# How a nanobody meets a Tctex-type dynein light chain

## The starting pose

The target is a Tctex-type 1 dynein light chain from Embryophyta, the land plants. The binder is a nanobody, numbered sequentially along the chain rather than by an antibody scheme. Every structure, contact and binding outcome described here comes from computer prediction, not from a laboratory test, so whether any of these designs really binds is unknown.

Target sequence: MPPKENEDAMFILDEIKTVIKDSIDEAIGSQQFNHDKVTHWTNGVSESCIKRLAVLNKPFKYVVTTVIMQKNGAGMIMATSCFWDKAADGSNTIRWENKTMYVIVTVFGAAI

Starting nanobody: EVQLVESGGGLVQAGGSLRLSCVASGITIRFDLMAWYRQPPGNERDWVATIADDVTLYADSVKGRFTVSRDNAKNTLYLQMNSLEPEDTATYYCWDRDSNIWGQGTLVTVSS

This is the structural model for those sequences.
């Protein structure tokens, strides 16, 4: 008898982390900050996340936010707040970076 | 009767390869969200890989070394494990998330 999994564990944080990382790699790869490309990249990461999430956790509504910030010495503080069912709903934020930029992606999942 | 049966585990030297199989009976897994988990001796069960439709996801510790796949004609899920390390020693379980059915597990021991 394998160890019992949480029967309500529909939003698995490690899978979401991997979705985000793979989406960033697909859309941006090893490229460095580029003013002409950032809007395309932001949309690409968000769309890639949504496509993967739609396949993996069908009983959820998802919201994905993507922020790309050039590294220039400025500070940034980001916060989220949700009024929802904490037992069923969840979120995960991944901060990715290379030499010239941060890419910050948050996935929110609301169970339906 | 519905069940998942893992096989293919065994003793292997570090650097070696194994292919695990998970044969389903009583259900068709073709369109299901399927996952591999592993439980190292004395530890909690850890996520390894997920396959849903044509989307595959991997834990960081196995990415690039492990490949999840399925053969719909044989109603079988596979985990190809290459470049095995002693840290991969665990009992490996397949899980059909859509039906919430777990296999009994197959032991993999990687010796140095």

The nanobody sits across two target helices and the loops beside them. Its CDR2 carries much of the contact. The binder's T50 hydrogen-bonds to the target's E15, its L57 lies against target residues T18, V19 and L56, and its A52, D53 and V55 meet the target's own V55. In CDR1, the binder's L33 touches the target's L56. In CDR3, R97 forms a salt bridge with the target's E15 and a hydrogen bond with its N57.

The framework contributes too. The binder's D60 pairs with the target's K17 and K21, K63 pairs with D22, W47 covers D14, E15 and T18, and R45 reaches P3 near the target's N-terminus. The surface is therefore mixed: charged along one helix, greasy around V55 and L56.

## CDR1 and CDR2 near the target's L56

The first variant carries L33->G in CDR1. The binder's L33 rests against the target's L56. The L33->G variant should bind the target more tightly than the starting design, by prediction, and becomes the baseline. G33 makes no steady contact with the target, so the contacts don't explain the gain.

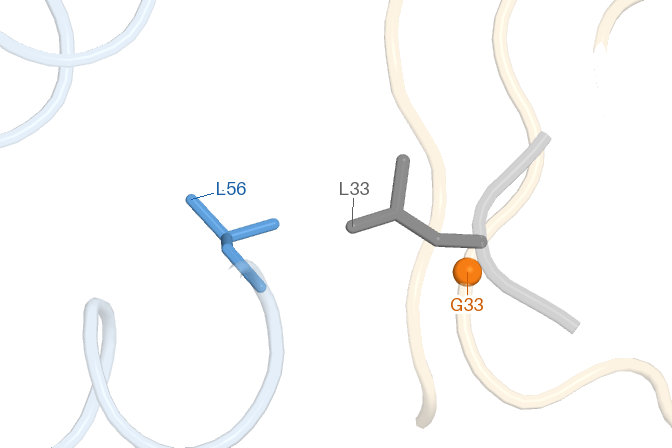
Close-up of L33->G, with the old side chain gray, the new one orange and the target's L56 blue. These views use one predicted model apiece and draw its polar contacts as dashes; a bond that most other predictions lack is treated as absent in the text.

Next comes L57->G in CDR2, where the binder's L57 lies against the target's T18, V19 and L56. With L57->G in place, the binder is predicted to underperform the baseline by a wide margin, and the baseline stands. The model no longer places the variant reliably. Glycine has no side chain to fill this greasy contact, which is probably the problem.

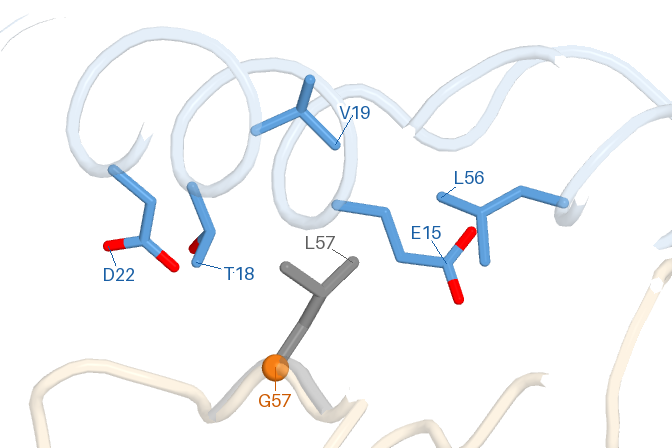
L57->G laid onto the earlier design's pose, with the target's E15, T18, V19, D22 and L56.

## CDR3 over E15, with positions 58 and 31 nearby

The next variant is R97->E in CDR3. The binder's R97 forms a salt bridge with the target's E15 and also contacts L56, including a hydrogen bond to its backbone. Basically, R97->E pushes predicted binding sharply downward, so the baseline is unchanged. No dependable pose remains. The likely reason is charge: a glutamate here would face the target's E15, like against like.

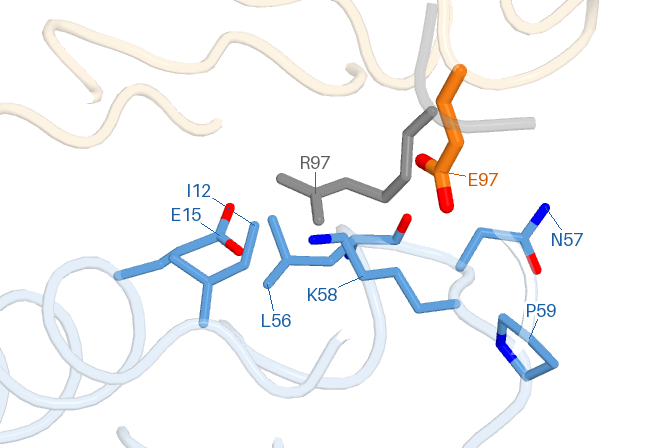
Close-up of R97->E, with the target's I12, E15, L56, N57, K58 and P59.

Y58->V follows, at the end of CDR2, where the binder's Y58 only grazes the target's T18. The Y58->V variant should bind more tightly than the baseline, according to the model, and is carried forward. V58 grazes T18 just as lightly, so the contacts leave the improvement unexplained.

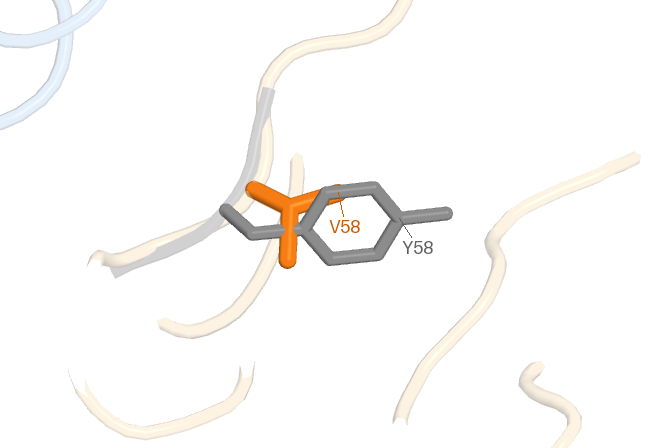
Close-up of Y58->V, where no target residue is close enough to be drawn.

F31->Y tests CDR1 again. The binder's F31 has only a marginal contact with the target's K58. With F31->Y in place, the binder is predicted to match the baseline, which is kept. Y31 has no steady contact with the target, in keeping with a position that carries little of the interface.

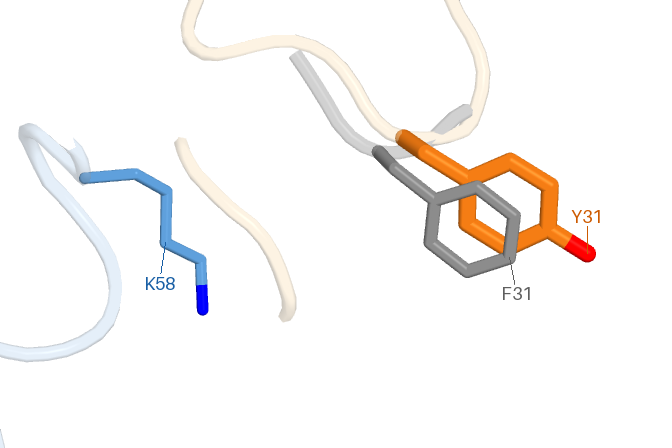
Close-up of F31->Y, with the target's K58.

R97->L returns to CDR3, where the binder's R97 still bridges to the target's E15 and contacts L56 and N57. Basically, R97->L pushes binding far downward in the prediction, and the baseline stays. The pose is lost here as well. Leucine is uncharged and cannot replace the salt bridge to E15, a plausible cause.

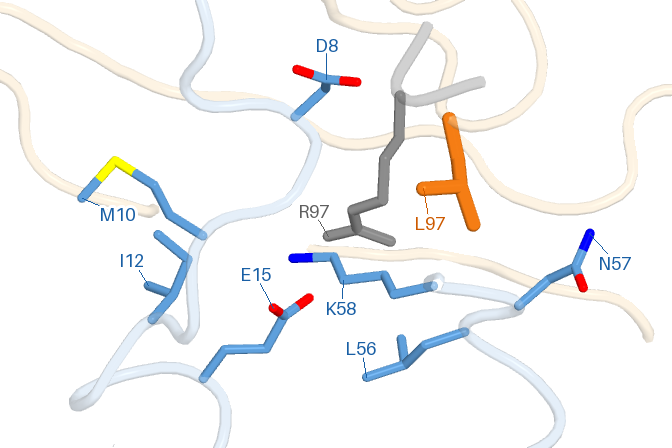
Close-up of R97->L, with the target's D8, M10, I12, E15, L56, N57 and K58.

## CDR2 along the helix at E15 and T18

With L57->H, the substitution falls on a leucine that touches the target's E15, T18, V19 and L56. The L57->H variant should bind much less tightly than the baseline, the model predicts, and is not kept. No trustworthy pose is found. Histidine is more polar than leucine, which probably suits V19 and L56 poorly.

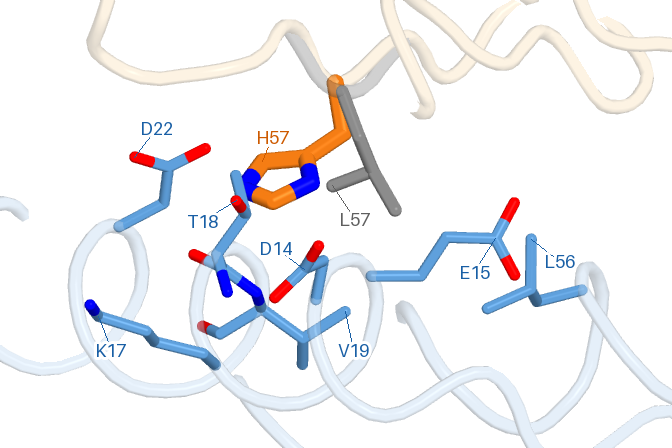
L57->H laid onto the earlier design's pose, with the target's D14, E15, K17, T18, V19, D22 and L56.

T50->M changes the binder's threonine that hydrogen-bonds to the target's E15 and also touches L56. With T50->M in place, the binder is predicted to underperform the baseline badly, and the baseline holds. The interface is no longer modelled with confidence. Methionine's side chain is larger and has no hydroxyl to offer E15, so the loss of that bond may be to blame.

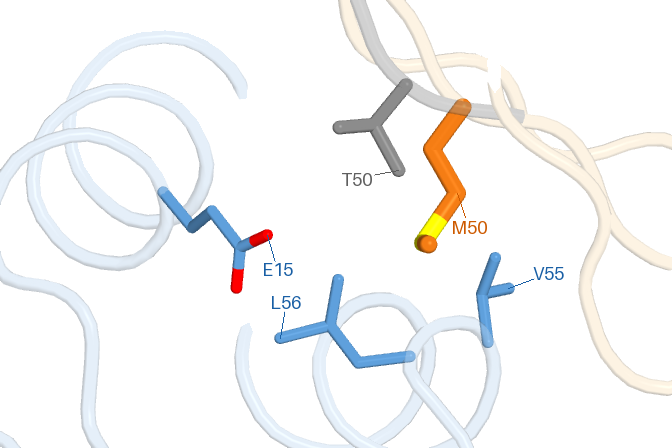
Close-up of T50->M, with the target's E15, V55 and L56.

## CDR3 at the M10 loop

One variant combines V55->I, R97->H and N100->R. Beforehand, the binder's V55 touches the target's R52 and V55, R97 engages E15, L56 and N57, and N100 just reaches D8. Basically, V55->I, R97->H and N100->R together push predicted binding upward, and all three join the baseline. I55 keeps its contacts, H97 moves to the target's K58, and R100 lies against M10. The binder's W47 also gains I12, while L57 gives up L56. Nothing here separates the three contributions.

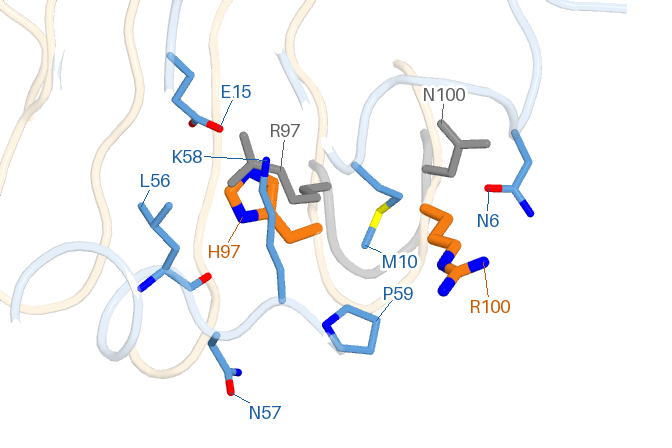
Close-up of R97->H and N100->R, with the target's N6, M10, E15, L56, N57, K58 and P59.

R100->T then changes one of those positions alone, the binder's arginine lying on the target's M10. The R100->T variant should bind far less tightly than the baseline, by prediction, so R100 stays. T100 makes only a faint contact with M10, although the binder's W102 picks up P2. Threonine's shorter side chain probably gives up too much of the M10 contact.

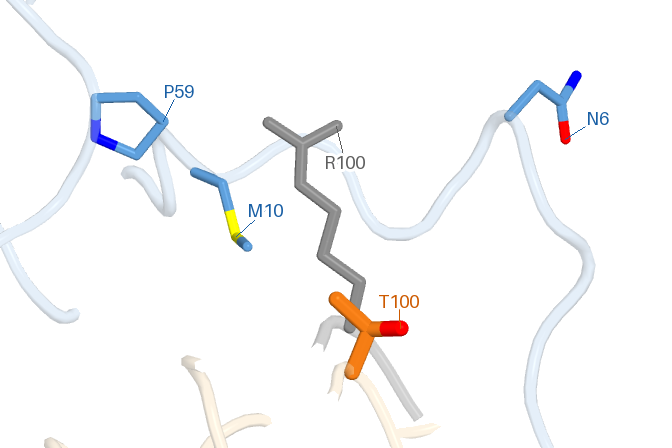
Close-up of R100->T, with the target's N6, M10 and P59.

F31->N, A52->F and R100->N come as a set. The binder's F31 has no steady contact, A52 sits against the target's V55 and L56, and R100 covers M10. With F31->N, A52->F and R100->N in place, the binder is predicted to underperform the baseline by a wide margin, and none is kept. The model finds no reliable pose. Losing the long R100 side chain may contribute, but the set cannot be untangled.

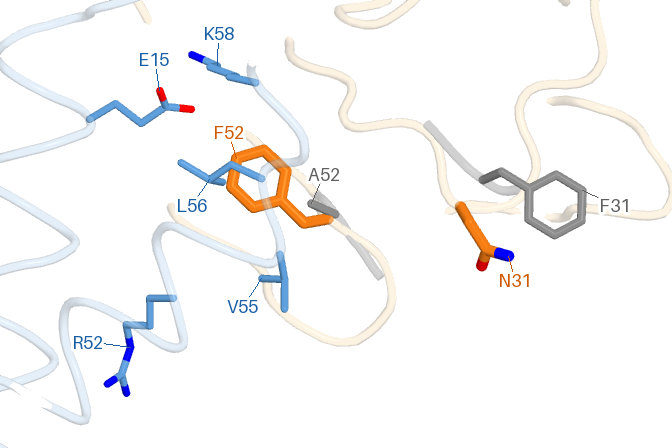
F31->N and A52->F laid onto the earlier design's pose, with the target's E15, R52, V55, L56 and K58.

## CDR2 and CDR3 side by side

T50->Y, I55->W and L57->M all fall in CDR2. The binder's T50 hydrogen-bonds to the target's E15, I55 touches R52 and V55, and L57 touches T18 and V19. Basically, T50->Y, I55->W and L57->M together push predicted binding steeply downward, leaving the baseline as it was. The pose dissolves. Two of the three add aromatic bulk, which may not fit, though no single substitution can be blamed.

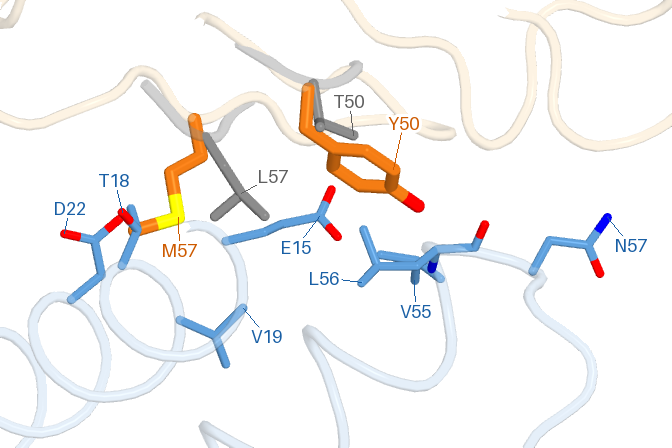
T50->Y and L57->M laid onto the earlier design's pose, with the target's E15, T18, V19, D22, V55, L56 and N57.

H97->Y changes the CDR3 histidine that contacts the target's K58. The H97->Y variant should bind less tightly than the baseline, the model predicts, so H97 remains. Yet Y97 gains contacts on paper: it touches M10 and K58 and hydrogen-bonds to E15 and K58. The contacts don't account for the loss.

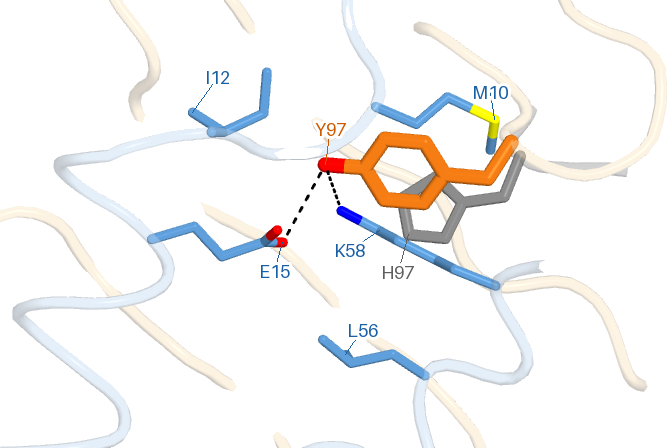
Close-up of H97->Y, with the target's M10, I12, E15, L56 and K58.

L57->F, V58->Y and R100->D are made together. The binder's L57 touches the target's T18 and V19, V58 grazes T18, and R100 lies on M10. With L57->F, V58->Y and R100->D in place, the binder is predicted to fall far short of the baseline, which is retained. No credible pose survives. R100->D reverses a charge and V58->Y undoes an earlier gain, so either could matter, but the blame can't be divided.

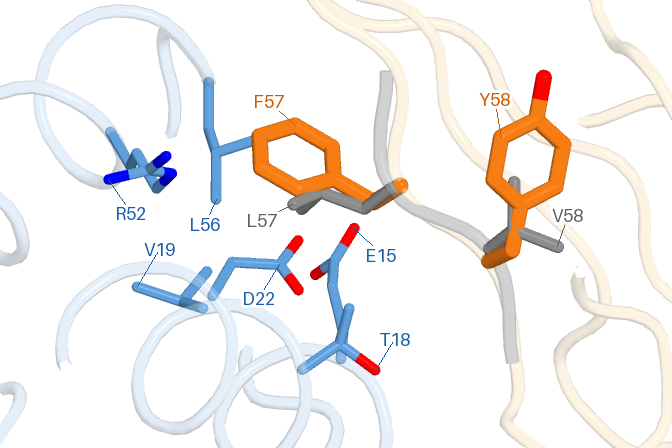
L57->F and V58->Y laid onto the earlier design's pose, with the target's E15, T18, V19, D22, R52 and L56.

H97->W puts a larger aromatic ring where the binder's H97 meets the target's K58. Basically, H97->W pushes predicted binding far downward, and the baseline keeps its histidine. The pose is lost, perhaps because tryptophan is too bulky for this site.

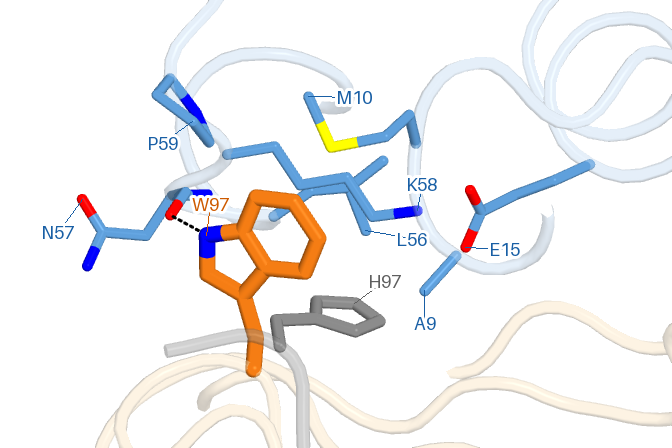
Close-up of H97->W, with the target's A9, M10, E15, L56, N57, K58 and P59.

## CDR2 at the target's V55 and L56

I55->L swaps one greasy side chain for another of equal size. The binder's I55 touches the target's R52 and V55. The I55->L variant should bind more tightly than the baseline, by prediction, and replaces it. L55 keeps both contacts and adds the target's L56, a greasy match that may explain the gain.

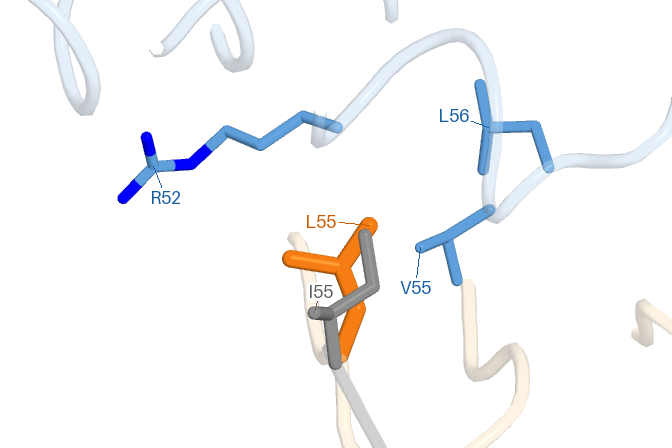
Close-up of I55->L, with the target's R52, V55 and L56.

T56->G alters the neighboring residue, a threonine that just reaches the target's D22. With T56->G in place, the binder is predicted to underperform the baseline, so T56 stays. G56 still just reaches D22. The binder's V58 gains a hydrogen bond from its backbone to T18, but L57 loses E15. Glycine's added flexibility may unsettle the loop.

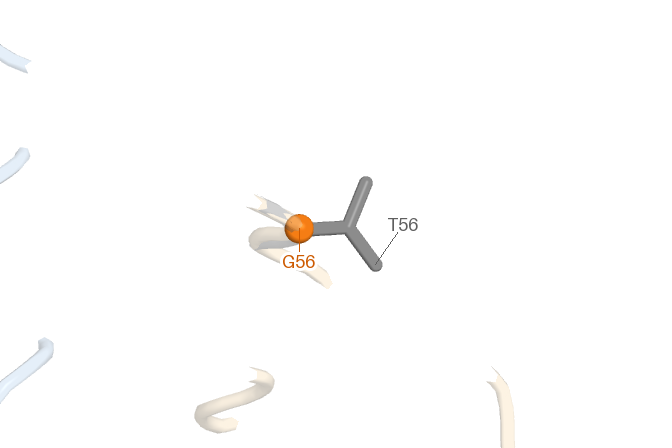
Close-up of T56->G, where no target residue is close enough to be drawn.

L55->I, H97->R and R100->N are combined next. The binder's L55 covers the target's R52, V55 and L56, H97 touches M10 and K58 and hydrogen-bonds to the backbone of N57, and R100 lies on M10. Basically, L55->I, H97->R and R100->N together push predicted binding far downward, and the baseline is unchanged. R97 recovers its salt bridge to E15, but I55 loses L56 and N100 only skims E7. Those lost contacts probably outweigh the regained bridge, though the three effects can't be separated.

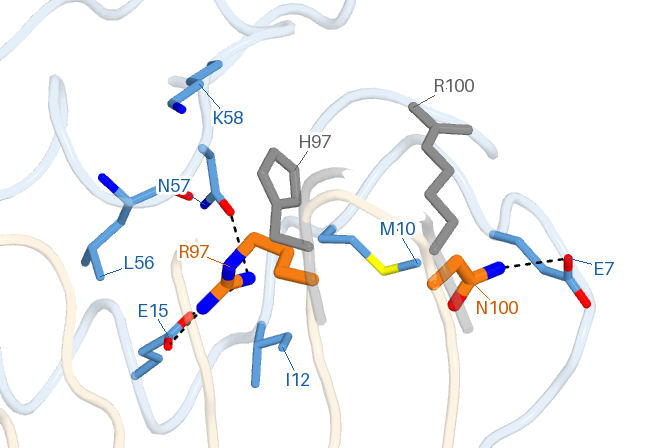
Close-up of H97->R and R100->N, with the target's E7, M10, I12, E15, L56, N57 and K58.

## What this target wants from a binder

The best design overall is the baseline that includes I55->L. It differs from the starting nanobody by G33, L55, V58, H97 and R100, and it is predicted to bind far better, with a confidently modelled interface.

Final nanobody: EVQLVESGGGLVQAGGSLRLSCVASGITIRFDGMAWYRQPPGNERDWVATIADDLTLVADSVKGRFTVSRDNAKNTLYLQMNSLEPEDTATYYCWDHDSRIWGQGTLVTVSS

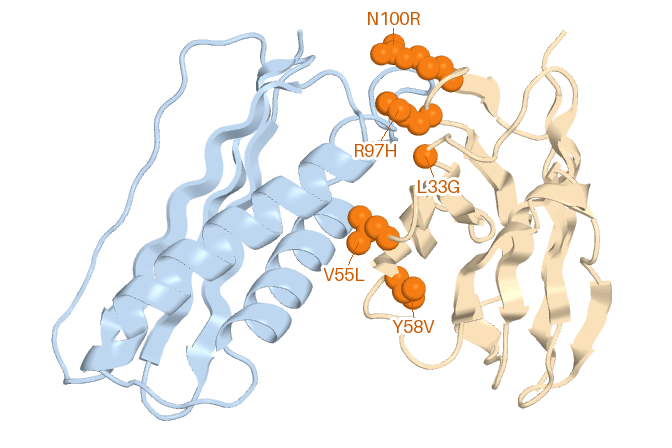
The whole final complex, with the target pale blue, the binder pale orange and the side chains that differ from the start as orange spheres.

The predictions favor a CDR2 that is greasy where it meets the target's V19, V55 and L56, and able to hydrogen-bond at E15. Leucine at binder position 57 is the firmest lesson: glycine and histidine each fail alone, while methionine and phenylalanine fail only in company. Position 50 wants a small side chain with a hydroxyl, since methionine fails alone and tyrosine fails within a set. At position 55, leucine beats isoleucine directly, and tryptophan appears only in a losing set. T56 is better kept than replaced by glycine.

In CDR3, the choices at positions 97 and 100 may depend on each other. Arginine at 97 serves the early designs, where glutamate and leucine fail. Histidine arrives alongside R100, and in that setting tyrosine and tryptophan are both worse. Position 100 favors a long, positively charged side chain over the target's M10. Threonine fails there alone, while asparagine and aspartate fail only in sets.

Around the edges, glycine at 33 and valine at 58 are favored for reasons the contacts don't show, and 31 tolerates tyrosine. The framework residues W47, D60 and K63 keep their main contacts in the final model, with D60 facing the target's K17 and K21, and K63 facing D22. They were never varied, so their importance is inferred. The things to avoid are a negative charge facing E15, polar or missing side chains at 57, and extra aromatic bulk at 97.